# Meeting a Surface of Tyrosines and Arginines

The problem here is a mixed surface. Our target is an alpha-macroglobulin-like TED domain-containing protein from Tetrapoda, and the site is built mostly from helices. It offers greasy patches and broad aromatic rings, with positively charged arginines set among them. A binder has to cover the grease and answer the charge at once.

Target sequence: MMGAALQNIDRLLAMPHGCGEQNMVRFAPNIYIQQYLEKSGQLTPEIRDKAQGFLKSGYQRELKYKHDDGSYSAFGKSDATGNTWLTAFVVKCFGQARPYIFIDQQHIEDALKWLQQHQMESGCFQSVGKLLNNALQV

Our starting binder is a small bundle in which helix 1 and helix 3 do the touching.

Starting binder: DDEDFEALIAVLSGFVEAAGDDPELREALRKLRRADDPESRRKALEGFIDAWERYLDRIDRRR

Computed backbone of the complex, before any changes:
Amino acid sequence: MMGAALQNIDRLLAMPHGCGEQNMVRFAPNIYIQQYLEKSGQLTPEIRDKAQGFLKSGYQRELKYKHDDGSYSAFGKSDATGNTWLTAFVVKCFGQARPYIFIDQQHIEDALKWLQQHQMESGCFQSVGKLLNNALQV
Amino acid sequence: DDEDFEALIAVLSGFVEAAGDDPELREALRKLRRADDPESRRKALEGFIDAWERYLDRIDRRR
Repeated sequence: MMGAALQNIDRLLAMPHGCGEQNMVRFAPNIYIQQYLEKSGQLTPEIRDKAQGFLKSGYQRELKYKHDDGSYSAFGKSDATGNTWLTAFVVKCFGQARPYIFIDQQHIEDALKWLQQHQMESGCFQSVGKLLNNALQV
Repeated sequence: DDEDFEALIAVLSGFVEAAGDDPELREALRKLRRADDPESRRKALEGFIDAWERYLDRIDRRR
């Protein structure tokens, strides 16, 4: 039974802010915790509204870190190049956020094209989940 | 129920993996996995939430 045990679970939902990496670290929980609570029958309108509001804010903020070639990086155009793990993380999260907020598909397509080109050049791109886990290690 | 709790642990395990070697998060997750009754699960989940908030504060300061 998870009801009372989950009374503070919404504290995992935080307003996305900061650089492109920090923003996405806060963005992703709003998808996954909401999905978990939905599947377990424990999602309240309050938690749903909070998560979807944070997703809207995080989506708009992350676009500030987009390069002209469709990739993303911690400081955006101030960085010399896009970052593969962050760009992959953005693609995954934006795709998963589409049921909850408006996401312009062009951003996802731009990022996928960039990733496909760099995957072929490097030969090292793996699953988004494993790549993101390794890339986020500090 | 136990099935729901295991699904939550899987989600939170992904958070810890994304955070890398953060030892506070690893310990909090370990305690959560060991919890086997409703009260210990509640306390362990609160502990994980606290650790996650501290982790977010730390990454804000890394810049």

Helix 1 lies along the target's Y32 and Y36. Helix 3 brings acids to the target's R11 and R26, with greasy residues between them. Everything said here about structure or binding is computed, not measured. Each design is compared with the best so far, the parent.

## The R26 edge

We start near the end of helix 3 with I59->F. In the parent, I59 packs on the target's Q22 and V25, and its backbone hydrogen-bonds to Q22. Consider this swap, which is predicted to leave binding about where it was. F59 packs on E21, Q22 and V25. Its backbone bond is gone, but the binder's D60 now hydrogen-bonds to Q22. One large greasy side chain probably stands in for another. The parent stays.

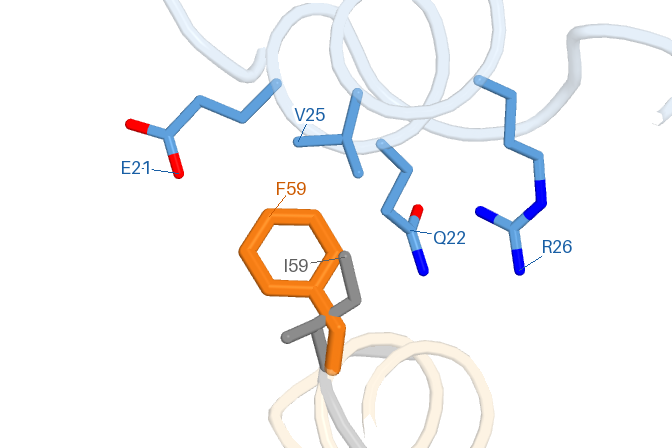
I59->F, with the old side chain gray, the new one orange, and the target's E21, Q22, V25 and R26 blue. The close-ups each come from a single predicted structure, whose polar contacts are dashed; the text counts only contacts that most of the models share.

The next design pairs L12->R on helix 1 with D60->T on helix 3. Binder L12 only grazes the target's own L12, while D60 forms a salt bridge with R26. The double-swap form is predicted to grip the target far less tightly. The model no longer places it reliably, so there are no new contacts to read. Threonine has no charge to offer R26, which may be part of the trouble, but the arginine came along too. The parent stays.

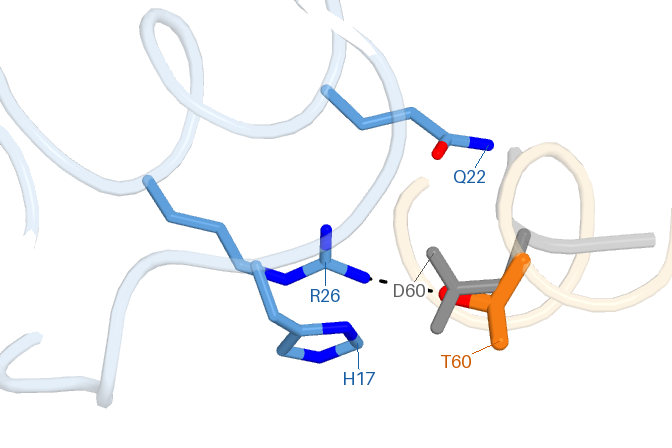
D60->T beside the target's H17, Q22 and R26.

Now D4->F with D60->Q. D4, early in helix 1, hydrogen-bonds to Y36 through its backbone; D60 again holds R26. If both swaps are applied, predicted binding goes down, and by a large margin. Again no dependable placement emerges. Glutamine is neutral, so the salt bridge is likely lost, though F4 shares the suspicion. The parent is unchanged.

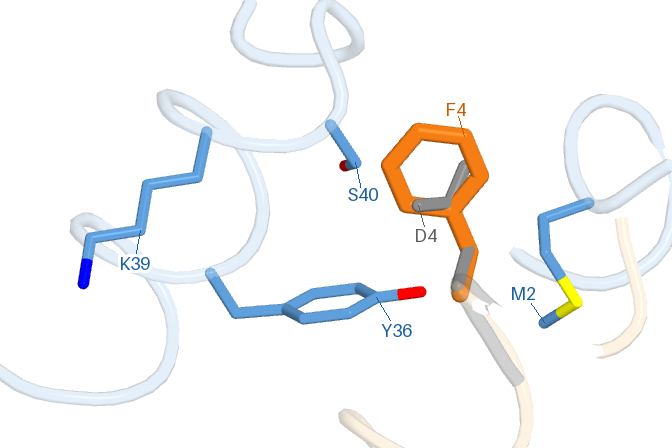
D4->F, laid onto the earlier design's pose, near the target's M2, Y36, K39 and S40.

One turn back from D60 sits L56, which packs on R26. This design makes L56->V together with R62->N, in the tail, where the arginine has no steady contact. It is this variant's binding we assess, and it is predicted to be far weaker than the parent's. The model finds no trustworthy pose. Valine is smaller and may cover R26 less well, but that hardly accounts for so large a drop. We keep the parent.

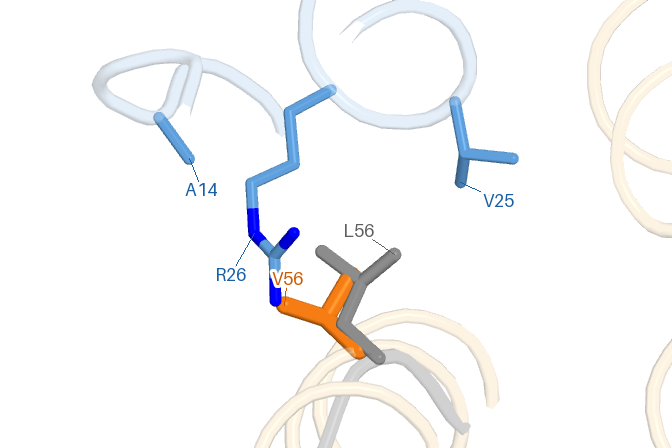
L56->V near the target's A14, V25 and R26.

## The start of helix 1

Over to helix 1, and E3->P, at a position with no steady contact with the target. Under this swap, predicted binding is better. P3 touches nothing either, so the contacts don't explain the gain. E3->P is carried forward as the new parent.

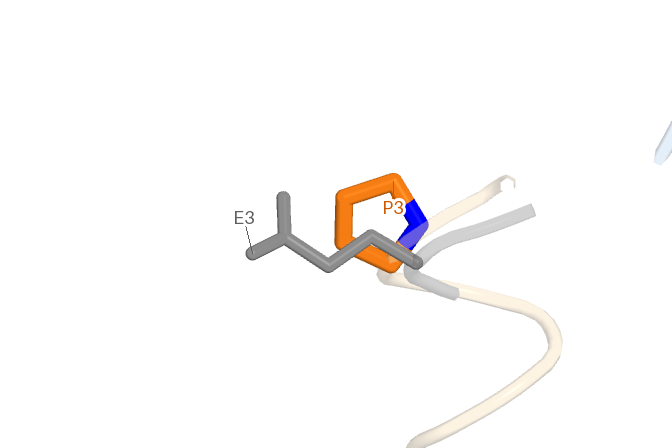
E3->P, with no target residue close enough to be drawn.

Next come L8->D and V11->A. L8 packs on Y36; V11 makes only light contact with Y32, I33 and Y36. Consider the pair, which is predicted to worsen binding severely. No confident placement survives. An acid is a poor partner for a greasy, aromatic patch, so L8->D is a natural suspect, but this design can't separate the two swaps. The parent holds.

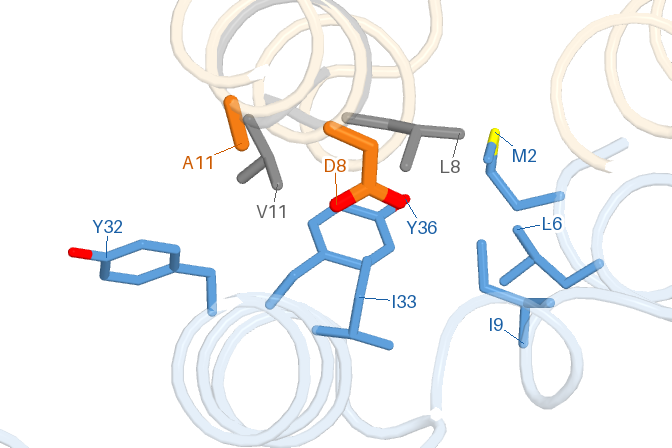
L8->D and V11->A, laid onto the earlier design's pose, with the target's M2, L6, I9, Y32, I33 and Y36.

Here A7->L joins R42->E. A7 packs on Y36, and R42, on helix 3, packs on A5. The double-swap form is predicted to grip the target less tightly. Yet L7 reaches both Y36 and K39, and the E42 side chain hydrogen-bonds to the backbone of A5 while still packing there. Elsewhere, binder L45 shifts from I9 to A5, and two hydrogen bonds vanish: D4's backbone to Y36, and E46 to N8. Those losses may outweigh the local gains. The parent stays.

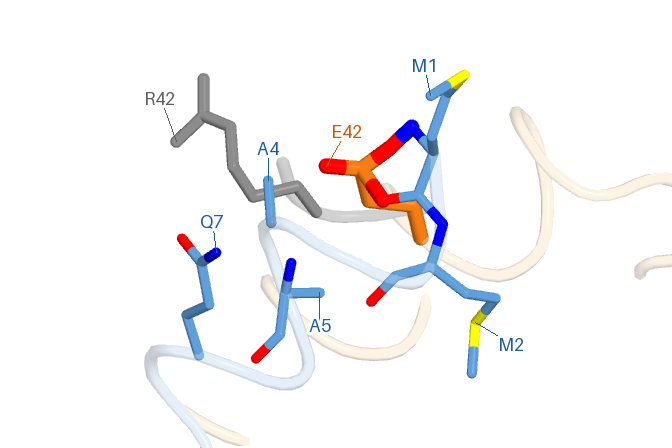
R42->E near the target's M1, M2, A4, A5 and Q7.

## Between Y32 and R11

Further along helix 1 we make G14->N and A18->V. Neither old residue has a steady contact with the target. If both are applied, binding is predicted to go up. N14 now packs on Y32, and V18 packs on V25, Y32 and F89. The larger side chains probably reach a surface their predecessors left uncovered, though we can't divide the credit. This pair becomes the parent.

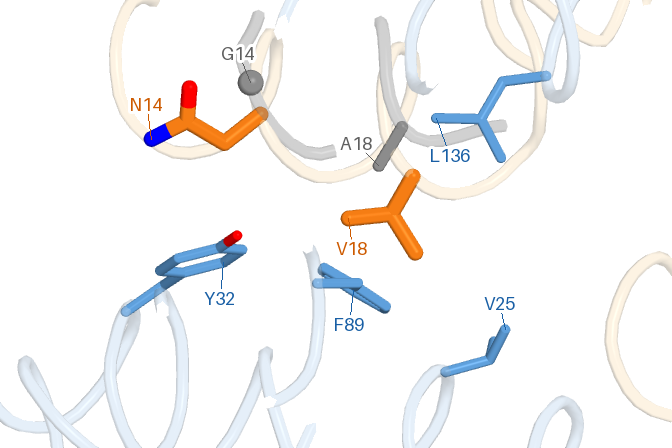
G14->N and A18->V with the target's V25, Y32, F89 and L136.

On helix 3, R42->G meets E53->W. R42 packs on A5, and E53 forms a salt bridge with R11. It is this variant's binding we assess, and it is predicted to be weaker than the parent's. G42 touches nothing steadily. W53 packs on A14, and its side chain hydrogen-bonds to R11's backbone, but tryptophan carries no negative charge to pair with that arginine. Binder L45 also moves from I9 to A5, while L8 picks up I9. The missing charge may matter, as may the missing side chain at 42. The parent stays.

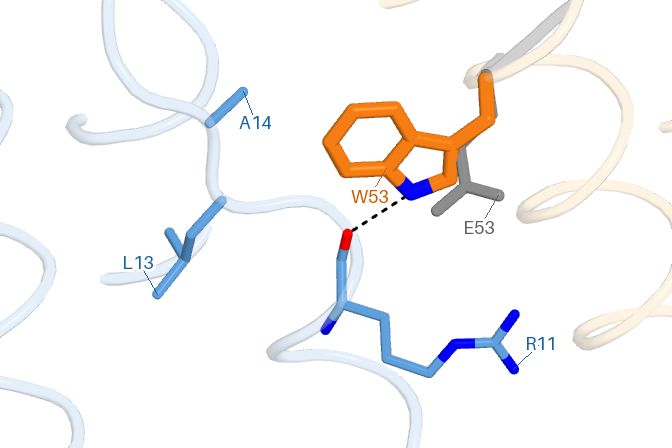
E53->W near the target's R11, L13 and A14.

Two gentler swaps now, L8->V and E53->D. L8 packs on Y36; E53 pairs with R11. Under these swaps, predicted binding is far worse. Locally that is a surprise: V8 packs on M2, I9 and Y36, and D53 keeps the salt bridge. The losses lie elsewhere, in D4's backbone bond to Y36, E46's bond to N8, and L45's packing on I9. Both new side chains are shorter, which may disturb the fit, but we can't say which one does. The parent remains.

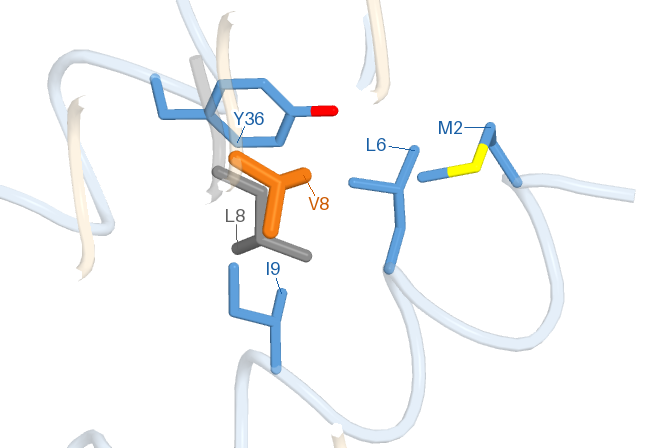
L8->V with the target's M2, L6, I9 and Y36.

## Helix 1 along the tyrosines

Consider A19->T with P23->T, at the end of helix 1 and in helix 2. Neither old residue has a steady contact. The pair is predicted to worsen binding. The new threonines touch nothing steadily, and the binder's F48 even gains packing on L12, so the contacts don't explain the result. The parent stays.

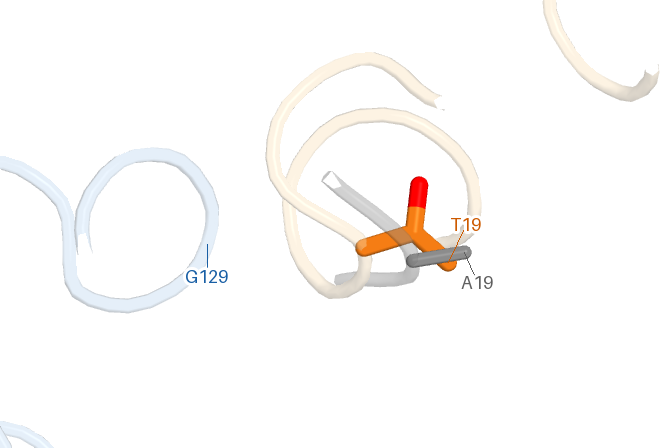
A19->T near the target's G129.

Now position 8 gets a swap of its own, L8->S, where leucine packs on Y36. The L8->S form is predicted to grip the target far less tightly. S8 merely grazes L6 and Y36. Contacts also disappear between binder F5 and M2, R42 and A5, and L45 and I9. A small polar side chain probably can't replace leucine's greasy cover. The parent stays.

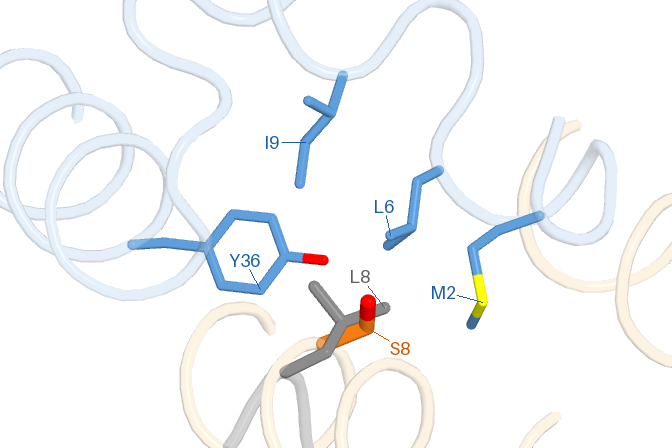
L8->S with the target's M2, L6, I9 and Y36.

Then V11->A and F15->L. V11 packs on Y32 and Y36; F15 packs on L12, P29, Y32 and I33. If both are applied, binding is predicted to go up. A11 still packs on Y32, and L15 on L12, P29 and Y32. E53 now packs on R11 as well, while D4's backbone bond to Y36 and V18's contact with Y32 are lost. Perhaps the smaller side chains fit more comfortably, though the contacts alone don't show it. This pair is the new parent.

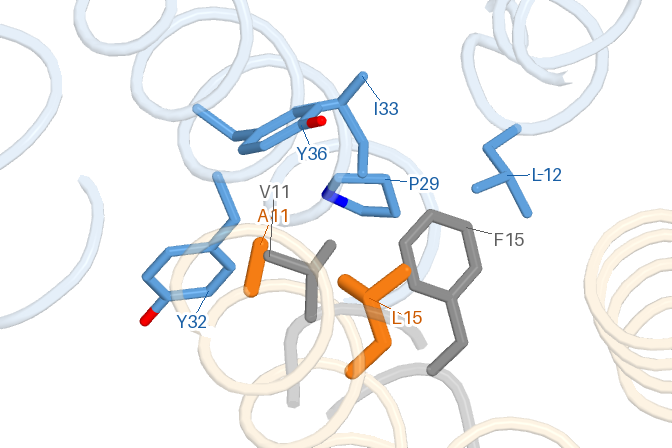
V11->A and F15->L with the target's L12, P29, Y32, I33 and Y36.

## The rim, and back to Y36

At position 14, N14->R replaces an asparagine that packs on Y32. It is this variant's binding we assess, and it is predicted to be on par with the parent's. R14 packs on Y32 too, so the ring seems to accept either polar side chain. The parent stays.

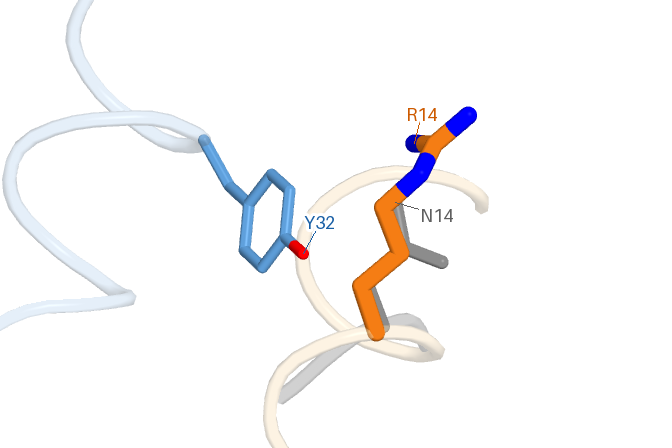
N14->R beside the target's Y32.

In the tail, R62->G removes a side chain with no steady contact. Under this swap, predicted binding is about the same. G62 touches nothing steadily, and only E53's packing on R11 drops out. The arginine was probably contributing little. The parent stays.

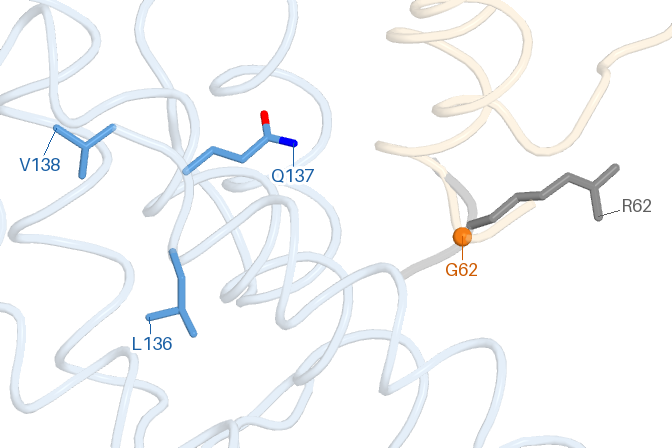
R62->G near the target's L136, Q137 and V138.

Consider E17->G on helix 1 with L45->F on helix 3. E17 has no steady contact; L45 packs on the target's L6. The pair is predicted to worsen binding. F45 actually packs on L6, I9 and L12, so a lack of contact there isn't the answer. Glycine is flexible and may loosen helix 1, but the swaps came together. The parent stays.

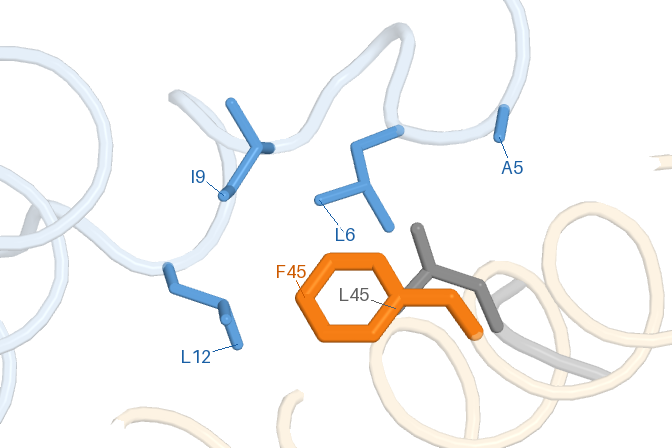
L45->F with the target's A5, L6, I9 and L12.

Back at the start of the chain, D1->S is joined by A7->L. D1 has no steady contact, and A7 packs on Y36. The double-swap form is predicted to grip the target more tightly. L7 packs on Y36 and K39, S1 touches nothing steadily, and E53's packing on R11 is lost. Leucine's extra greasy surface is a plausible reason, though D1->S can't be excluded. This design is carried forward.

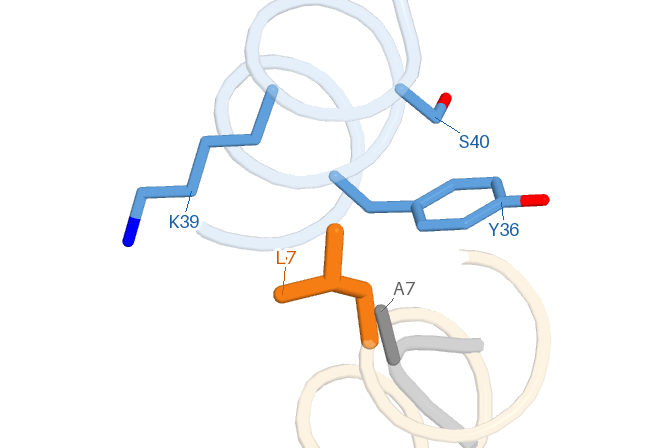
A7->L with the target's Y36, K39 and S40.

The best design overall is this one, carrying D1->S, E3->P, A7->L, V11->A, G14->N, F15->L and A18->V. It is predicted to bind far better than the starting binder.

Best binder: SDPDFELLIAALSNLVEVAGDDPELREALRKLRRADDPESRRKALEGFIDAWERYLDRIDRRR

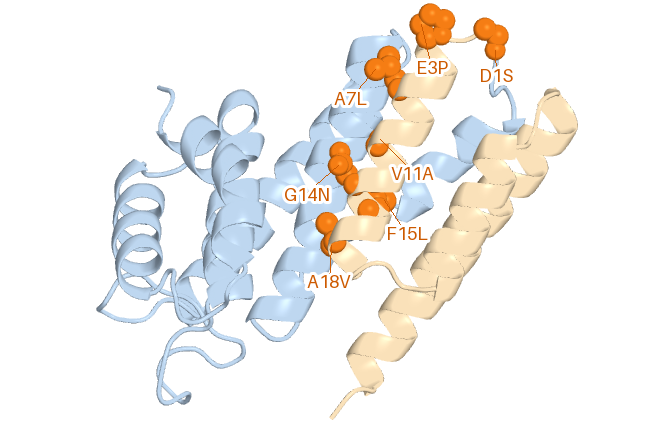
The whole final complex, target pale blue and binder pale orange, with the side chains that differ from the start as orange spheres.

## What this target wants from a binder

Along the tyrosines, the predictions favor a greasy helix 1 face of measured size. Position 8 wants leucine: serine alone is predicted to be far worse, and valine and aspartate fared as badly in pairs. Leucine at 7 appears in one weaker pair and one stronger one, so it looks useful but depends on its company. Alanine at 11 and leucine at 15 did well together, as did asparagine at 14 and valine at 18. Arginine serves equally well at 14.

Across helix 3, the predictions favor keeping the acids. D50 and E53 face R11, and D60 faces R26. Both designs that neutralized D60 collapsed, though each carried a second swap. At 53, even aspartate came with a large loss, again in a pair. Leucine at 56 is worth keeping, with the same caution, while position 59 accepts isoleucine or phenylalanine. I49 and W52 supply greasy packing and E46 bonds to N8, but none of these three was varied.

What to avoid, then, is polarity at position 8 and, more tentatively, lost charge opposite the arginines. And be modest about the quiet positions: E3->P is predicted to help without touching the target at all.